A methionine on one of the target's helices lies in the middle of this binding site, where the nanobody's CDR2 lies across it. The target is a bacterial DUF5615 domain-containing protein. All structures and effects on binding described here come from a computer model, and none has been measured.

Target sequence: MRILTNENIPTAAVEALRSAGHDVVAVGAVARGSSDKMVLQLAVQENRLLLTFDKDFGELAFGDLHATAGVILLRISARSPSAVADMVVRAIARRDDWGGHFSVIDDTQTRMTALPKRG

Starting nanobody: QVQLQESGGGLVQAGGSLRLSCAASGNISRLVFSGWYRQAPGKERELVAGILSGGFTDYADSVKGRFTISRDNAKNTVYLQMNSLKPEDTAVYYCAVLAALRTSSRRLEPYWGQGTQVTVSS

Backbone model:
Amino acid sequence: MRILTNENIPTAAVEALRSAGHDVVAVGAVARGSSDKMVLQLAVQENRLLLTFDKDFGELAFGDLHATAGVILLRISARSPSAVADMVVRAIARRDDWGGHFSVIDDTQTRMTALPKRG
Amino acid sequence: QVQLQESGGGLVQAGGSLRLSCAASGNISRLVFSGWYRQAPGKERELVAGILSGGFTDYADSVKGRFTISRDNAKNTVYLQMNSLKPEDTAVYYCAVLAALRTSSRRLEPYWGQGTQVTVSS
Repeated sequence: MRILTNENIPTAAVEALRSAGHDVVAVGAVARGSSDKMVLQLAVQENRLLLTFDKDFGELAFGDLHATAGVILLRISARSPSAVADMVVRAIARRDDWGGHFSVIDDTQTRMTALPKRG
Repeated sequence: QVQLQESGGGLVQAGGSLRLSCAASGNISRLVFSGWYRQAPGKERELVAGILSGGFTDYADSVKGRFTISRDNAKNTVYLQMNSLKPEDTAVYYCAVLAALRTSSRRLEPYWGQGTQVTVSS
């Protein structure tokens, strides 16, 4: 998968995703402090699945910026870098239909909502 | 490799203007994101303005309406036009880019400039 991680995603999770074969760009490396709109626009421009803890991306993803590669919101209780890394790698590997969806991953389930199609 | 060369900093009176430039050189296919950060003594580095290769721009609230980010793709150069400068704008300004290299155009790499001092006197 081509992935963009928002700035609060731990470095360990970024590295674990890369080790699993994903192409990951981390906002924290050079675009730290960017607005949520800028982050989502970067994900759309680069056709990358956005991975975030920030629930505010829900409103943006359903707005004008159609996140065609998809958005994953993490609502998990684990916050240690290694625990987040393990959860994220396993969760992403379970499906291949993340594109076109706003998906919420919590400790027990994944909920997926289709994003509006263009036209 | 990519090198960033910043210029245009200096001392200016309040109300004045400066134009910062950041020229990127090296084995660059495209600049996906370009931005200006600043850091005043004792403060955290903050994003001032960013621009995506598609043209989308974003600004810190404290500089909206006074600063304009732009780029010249032919020269791989990003600019920050700073108008109506205030003493509070005094900081070291850093250029940062997210670049695709010609040898690995799908992989994006971060690069930072060395910083340029901007000092606004009252």

Residues are numbered sequentially along each chain, without an antibody numbering scheme. The methionine is the target's Met38, and its helix also presents Lys37, Gln41, Leu42, Gln45 and Glu46. The preceding loop, Val30 to Ser35, faces the binder's CDR1, CDR2 and framework, while CDR3 reaches a strand at the target's Val25. Each mutant is built from the template, meaning the best design so far, and compared with it.

## Mutant 1: S29Y+G54S

With S29Y+G54S in place, the target is predicted to be engaged about as well as by the template. Binder position 29, in CDR1, makes no lasting contact as either serine or tyrosine. In CDR2, Gly54 hydrogen-bonds through its backbone to the target's Gln45, and serine keeps that bond while adding one from its side chain. The addition brings no evident gain, perhaps because an exposed hydroxyl bonds just as well to water. The template is unchanged.

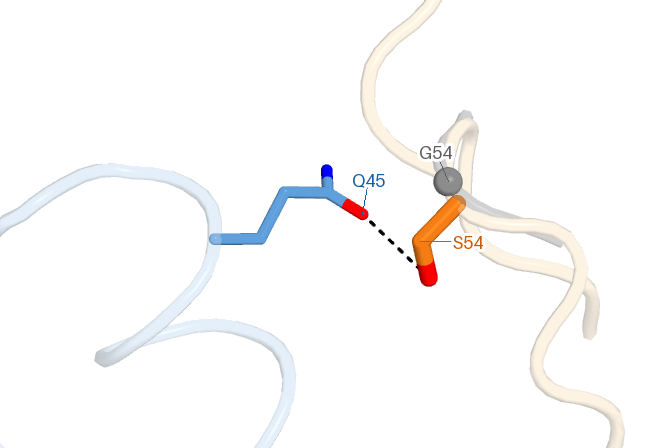
G54S beside the target's Gln45, with the old side chain in gray, the new one in orange and target residues in blue. These views use one predicted model apiece and draw its polar contacts as dashes; the text goes by what most predictions agree on, which may be fewer bonds.

## Mutant 2: V32A+L108I

The V32A+L108I mutant is computed to be a stronger binder than the template. In CDR1, alanine retains valine's packing against the target's Glu46 and gains a backbone hydrogen bond to Gln45. In CDR3, isoleucine touches the target's Val25, as leucine does, and also reaches Glu46.

Elsewhere, the binder's Phe33 meets Met38, its Tyr37 packs against Val30, and its Ser53 adds a backbone bond to Gln45. This suggests a closer fit overall, though neither edit can be credited alone. Both enter the template.

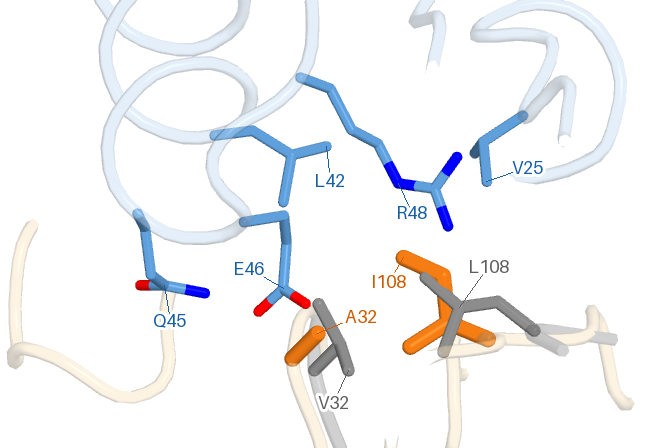
V32A+L108I with the target's Val25, Leu42, Gln45, Glu46 and Arg48.

## Mutant 3: R30Q

For R30Q, the model expects binding to fall. The binder's Arg30, in CDR1, forms a salt bridge with the target's Glu46, although it also sits near the like-charged Arg2. Glutamine removes that repulsion but offers Glu46 only a neutral hydrogen bond, and the binder's Arg106 loses contacts with the target's Arg2 and Arg48. The salt bridge appears to be worth more than the repulsion costs, and Arg30 stays.

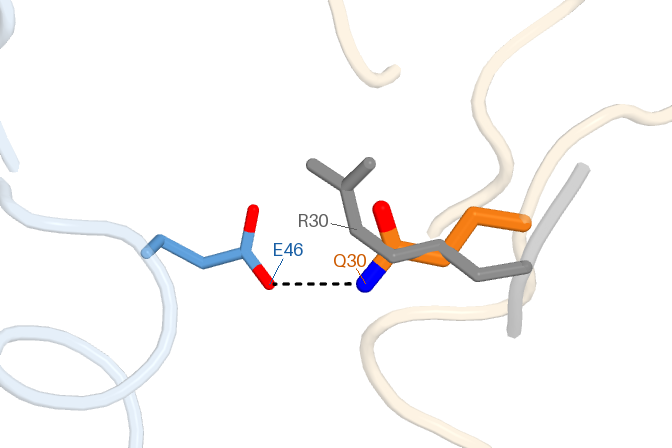
R30Q next to the target's Glu46.

## Mutant 4: A32I+F56I

The predicted affinity conferred by A32I+F56I trails that of the template. Ile32 keeps alanine's contacts and adds packing against the target's Leu42. In CDR2, Phe56 spreads over the target's Lys37, Met38 and Gln41, whereas isoleucine touches only Gln41. The binder's Leu98 also comes away from Val25. Reduced cover on the helix is a plausible cause, but crowding at position 32 could contribute. Neither edit is kept.

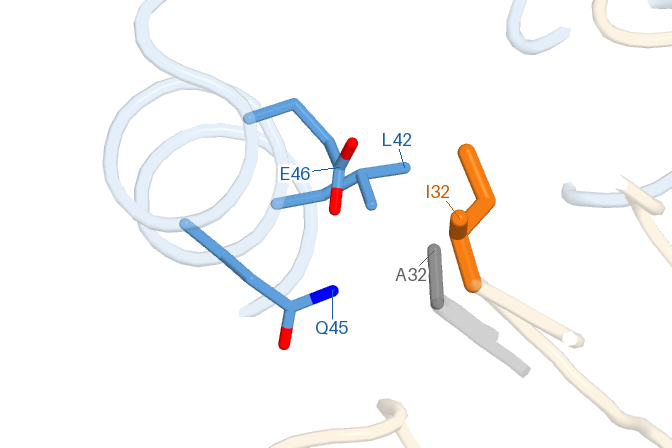
A32I with the target's Leu42, Gln45 and Glu46.

## Mutant 5: F56L

Following F56L, the binder is expected to hold the target about as tightly as the template does. Leucine reaches the target's Lys37, Met38 and Gln41 just as phenylalanine does, so an aromatic ring seems dispensable if a nonpolar side chain spans the patch. The binder's Phe33 slips off Met38, and its Ser53 and Gly54 lose backbone bonds to Gln45, at no clear cost. The template retains Phe56.

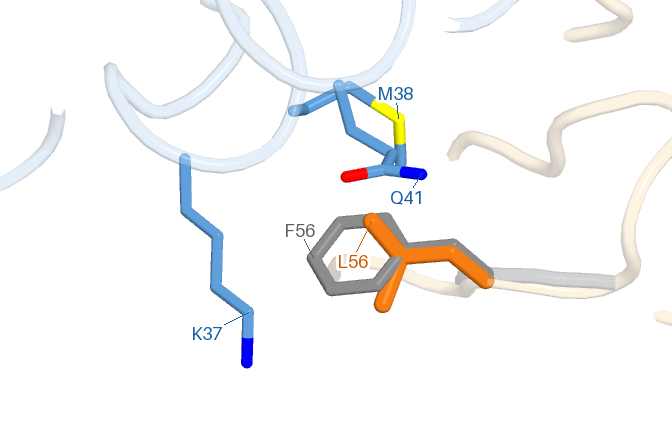
F56L against the target's Lys37, Met38 and Gln41.

## Mutant 6: F33Y+G54R

Should the binder carry F33Y+G54R, its modelled affinity for the target rises. In CDR1, Phe33 rests on the target's Ala31 and Met38, and tyrosine extends that contact to Val30. Arg54 preserves the backbone bond to the target's Gln45 and lays its long side chain against the same residue. The framework's Leu47 loses touch with the target's Ser34.

Both new side chains add packing, which may explain the gain, but their shares cannot be separated here. Both are carried forward.

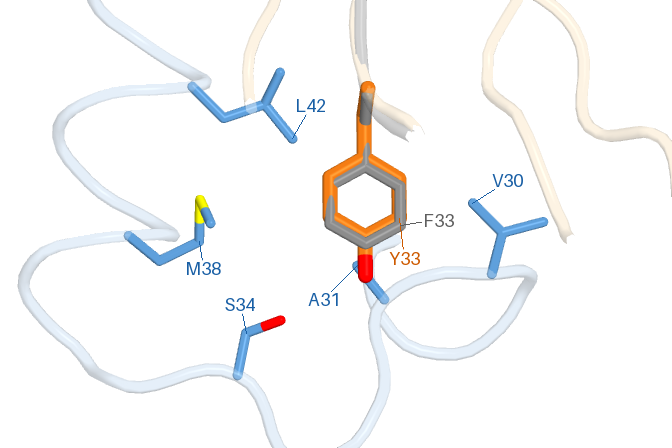
F33Y among the target's Val30, Ala31, Ser34, Met38 and Leu42.

## Mutant 7: D58L+P110W

With D58L+P110W in place, the target is predicted to be engaged far less well than by the template. Asp58, in CDR2, hydrogen-bonds to the backbone and side chain of the target's Ser35. Leucine cannot do this and keeps only the packing on Met38. In CDR3, Pro110 sits against the target's Ala29 and Val30, and tryptophan trades this for a bond to the backbone of Ala26.

The binder's Tyr33 and Tyr37 also lose contacts with the target's loop. Either edit could have loosened the hold on that loop, and both are dropped.

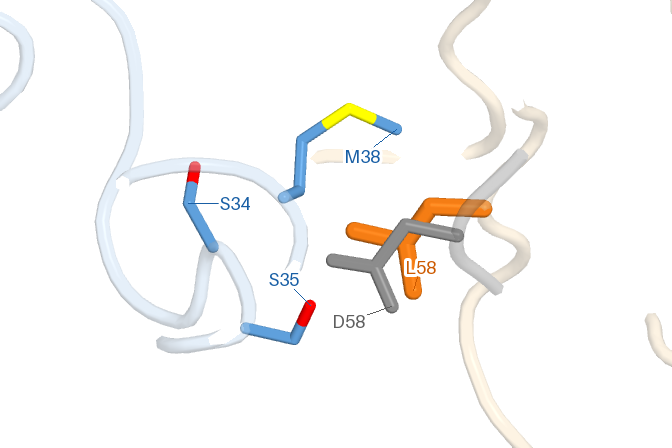
D58L with the target's Ser34, Ser35 and Met38.

## Mutant 8: Y33F+L52T

The Y33F+L52T mutant is computed to be a weaker binder than the template. Phe33 keeps the tyrosine's packing partners and adds the target's Leu42, but lacks the hydroxyl. In CDR2, Leu52 covers the target's Met38, Gln41 and Leu42. The smaller threonine retains only Met38 of these and hydrogen-bonds to Gln45. Either the missing hydroxyl or the reduced packing might be responsible, and the template stands.

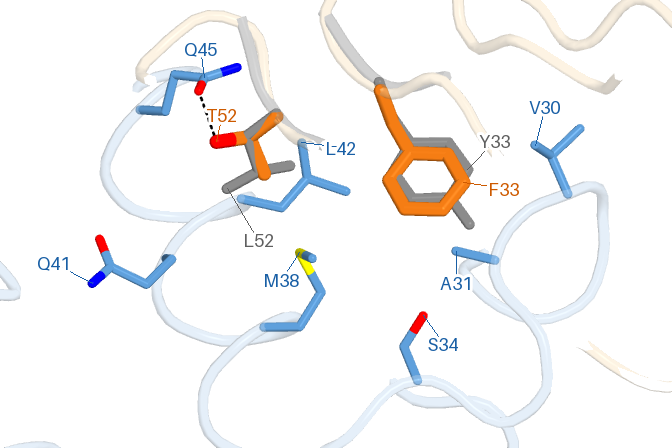
Y33F+L52T with the target's Val30, Ala31, Ser34, Met38, Gln41, Leu42 and Gln45.

## Mutant 9: G50V+L52P

For G50V+L52P, the model expects binding to fall steeply. Gly50, in CDR2, only grazes the target's Met38, and valine packs against it. Pro52 also touches Met38 but gives up Gln41 and Leu42. The binder's Tyr33 shifts toward the target's Ser34 and Leu42, and both it and Tyr37 leave Val30.

Proline restricts the backbone, and valine adds bulk where there was no side chain, so either could distort CDR2. Neither is adopted.

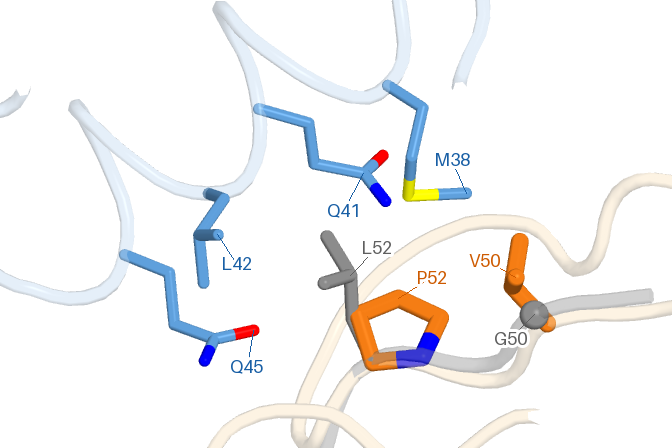
G50V+L52P with the target's Met38, Gln41, Leu42 and Gln45.

## Mutant 10: Y33V+R107K

The predicted affinity conferred by Y33V+R107K falls far short of the template's. Tyr33 bridges the target's loop and helix through Val30, Ala31 and Met38, while valine merely brushes Leu42. In CDR3, Arg107 forms a salt bridge with the target's Asp23, which lysine only packs against. Removing a large ring from the centre of the interface seems the likelier cause, although the lost salt bridge may add to it. The pair is discarded.

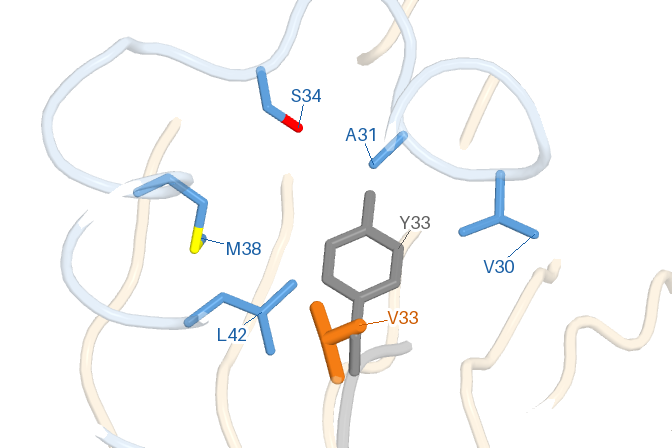
Y33V with the target's Val30, Ala31, Ser34, Met38 and Leu42.

## Mutant 11: L52R

Following L52R, the binder is expected to hold the target much less tightly. Arginine still packs on the target's Met38 and Gln41, and it hydrogen-bonds to Gln41 and Gln45, but it loses Leu42. Meanwhile the binder's Arg54, Tyr33 and Tyr37 lose contacts with Gln45, Val30 and Arg32, respectively.

A long, charged side chain probably fits poorly on this largely nonpolar spot and displaces its neighbours. New hydrogen bonds need not mean a better interface, and Leu52 remains.

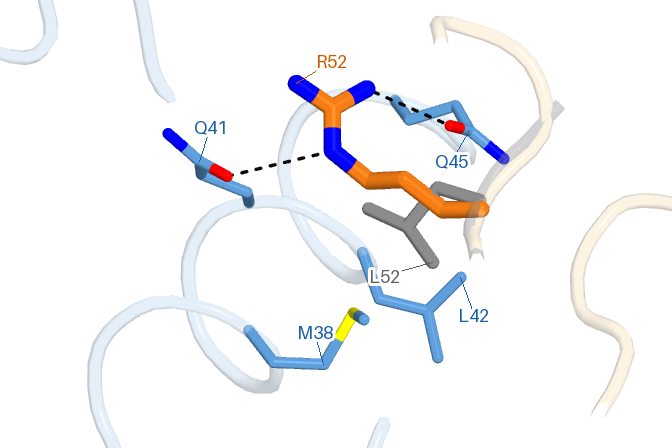
L52R against the target's Met38, Gln41, Leu42 and Gln45.

## Mutant 12: A32V

Should the binder carry A32V, its modelled affinity holds roughly steady. Valine, the original residue, makes the same backbone bond to the target's Gln45 and the same contact with Glu46 as alanine. That bond therefore does not require alanine. The result hints that L108I mattered more in mutant 2, though the template has changed since then. Ala32 is retained.

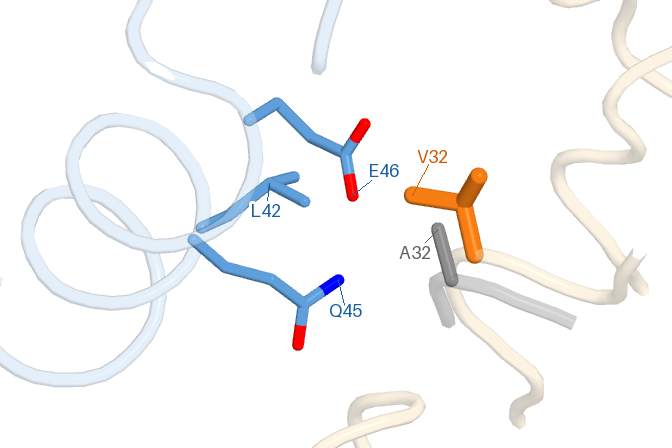
A32V with the target's Leu42, Gln45 and Glu46.

## Mutant 13: I108S

With I108S in place, the target is predicted to be engaged better than by the template. Ile108 packs against the target's Val25 and Glu46, whereas serine makes only glancing contact with these and Arg48. The binder's Tyr37 moves from the target's Val30 toward Arg32, and the binder's Arg30 is no longer close to the target's Arg2.

The contacts do not clearly explain the gain. A small polar residue may suit the charged surroundings, or let neighbouring residues settle. Ser108 joins the template.

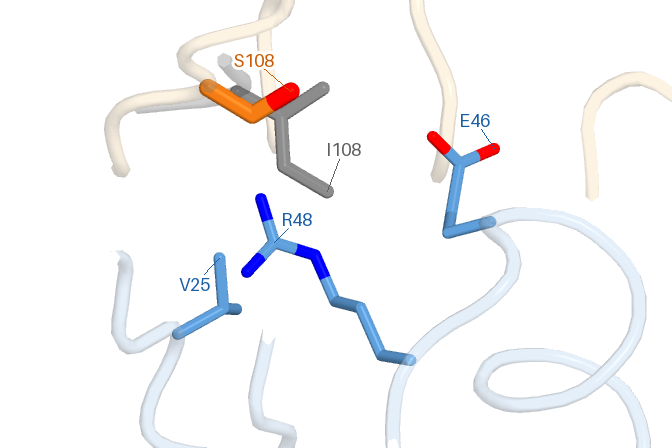
I108S near the target's Val25, Glu46 and Arg48.

## Mutant 14: S53T+R107Y

The S53T+R107Y mutant is computed to bind more weakly than the template. In CDR2, threonine reproduces serine's backbone and side-chain bonds to the target's Gln45. Arg107 now only skims the target's Asp23, and tyrosine finds no stable partner. Farther off, the framework's Tyr37 loses packing on the target's Ala31 and Arg32, and Trp112 loses its bond to the backbone of Ala29. The cost may be indirect and cannot be assigned to one edit, and neither is kept.

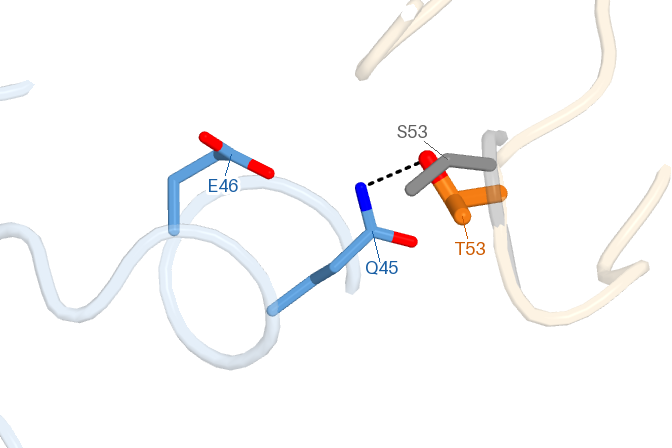
S53T beside the target's Gln45 and Glu46.

## Mutant 15: L52T

For L52T, the model expects binding to stay about level. Threonine again gives up the target's Gln41 and Leu42, keeps Met38 and bonds to Gln45. The binder's Tyr33 gains packing on Met38 and Leu42, which may compensate. This points toward Y33F as the costly edit in mutant 8, with the caution that position 108 differs between the templates. Leu52 stays.

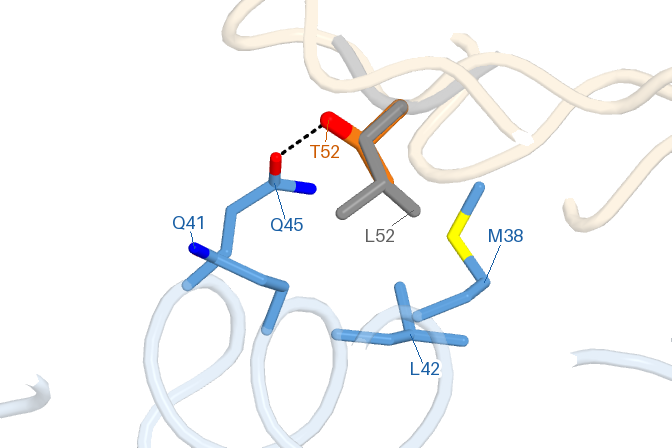
L52T with the target's Met38, Gln41, Leu42 and Gln45.

## Mutant 16: A32N+D58L

The predicted affinity conferred by A32N+D58L is far below the template's. The model cannot place this binder reliably, so no new contacts can be described. In the template, Ala32 meets the target's Gln45 and Glu46, and Asp58 bonds to Ser35. Both mutants containing D58L fare very poorly, which casts suspicion on losing the aspartate, but that edit is never tested alone. The template is unchanged.

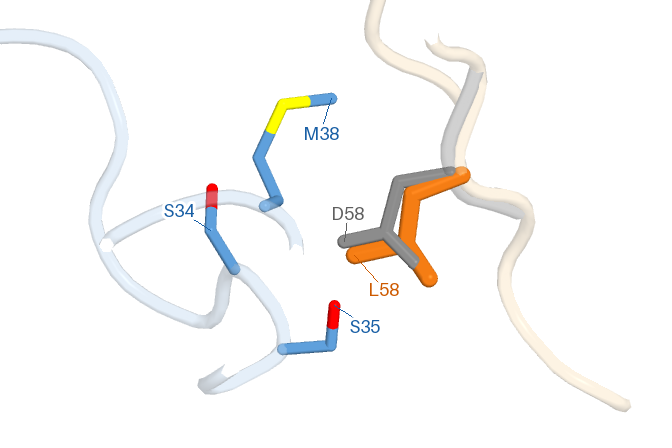
D58L laid onto the template's pose, with the target's Ser34, Ser35 and Met38.

## The resulting design

The best design overall is mutant 13, which differs from the start by V32A+F33Y+G54R+L108S. It is predicted to bind far better than the starting nanobody, and its interface is modelled with confidence.

Final nanobody: QVQLQESGGGLVQAGGSLRLSCAASGNISRLAYSGWYRQAPGKERELVAGILSRGFTDYADSVKGRFTISRDNAKNTVYLQMNSLKPEDTAVYYCAVLAALRTSSRRSEPYWGQGTQVTVSS

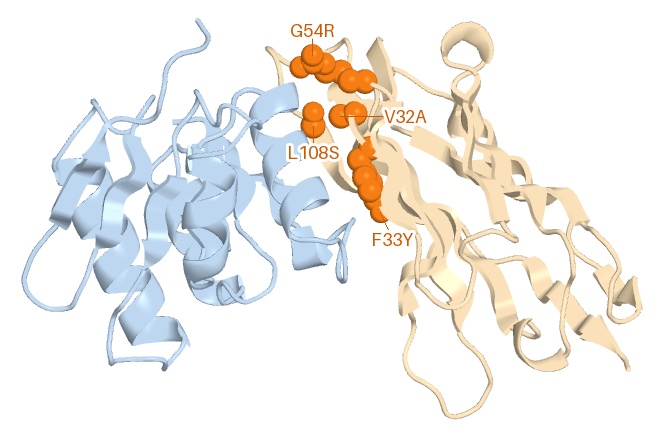
The whole final complex, with the target in pale blue, the binder in pale orange and side chains that differ from the start as orange spheres.

## What this target wants

On the helix around the target's Met38, the predictions favor uncharged side chains that fit the surface: leucine or threonine at binder position 52, and phenylalanine or leucine at 56. At the end of that helix, they favor Arg30 for its salt bridge to the target's Glu46, alanine or valine at 32, and the binder's Ser53 and Arg54 against Gln45.

Along the target's loop, the favored binder has a large ring at 33, preferably tyrosine, with Asp58 bonding to Ser35. Its Tyr37, Pro110 and Trp112 hold the target's stretch from Ala29 to Arg32. At binder position 108, serine is favored over isoleucine despite making less contact.

The clearest changes to avoid are arginine at 52 and the loss of charge at 30. Evidence from paired edits also argues, less directly, against shrinking 33, replacing Asp58 with leucine, enlarging Gly50 or Pro110, and putting proline at 52.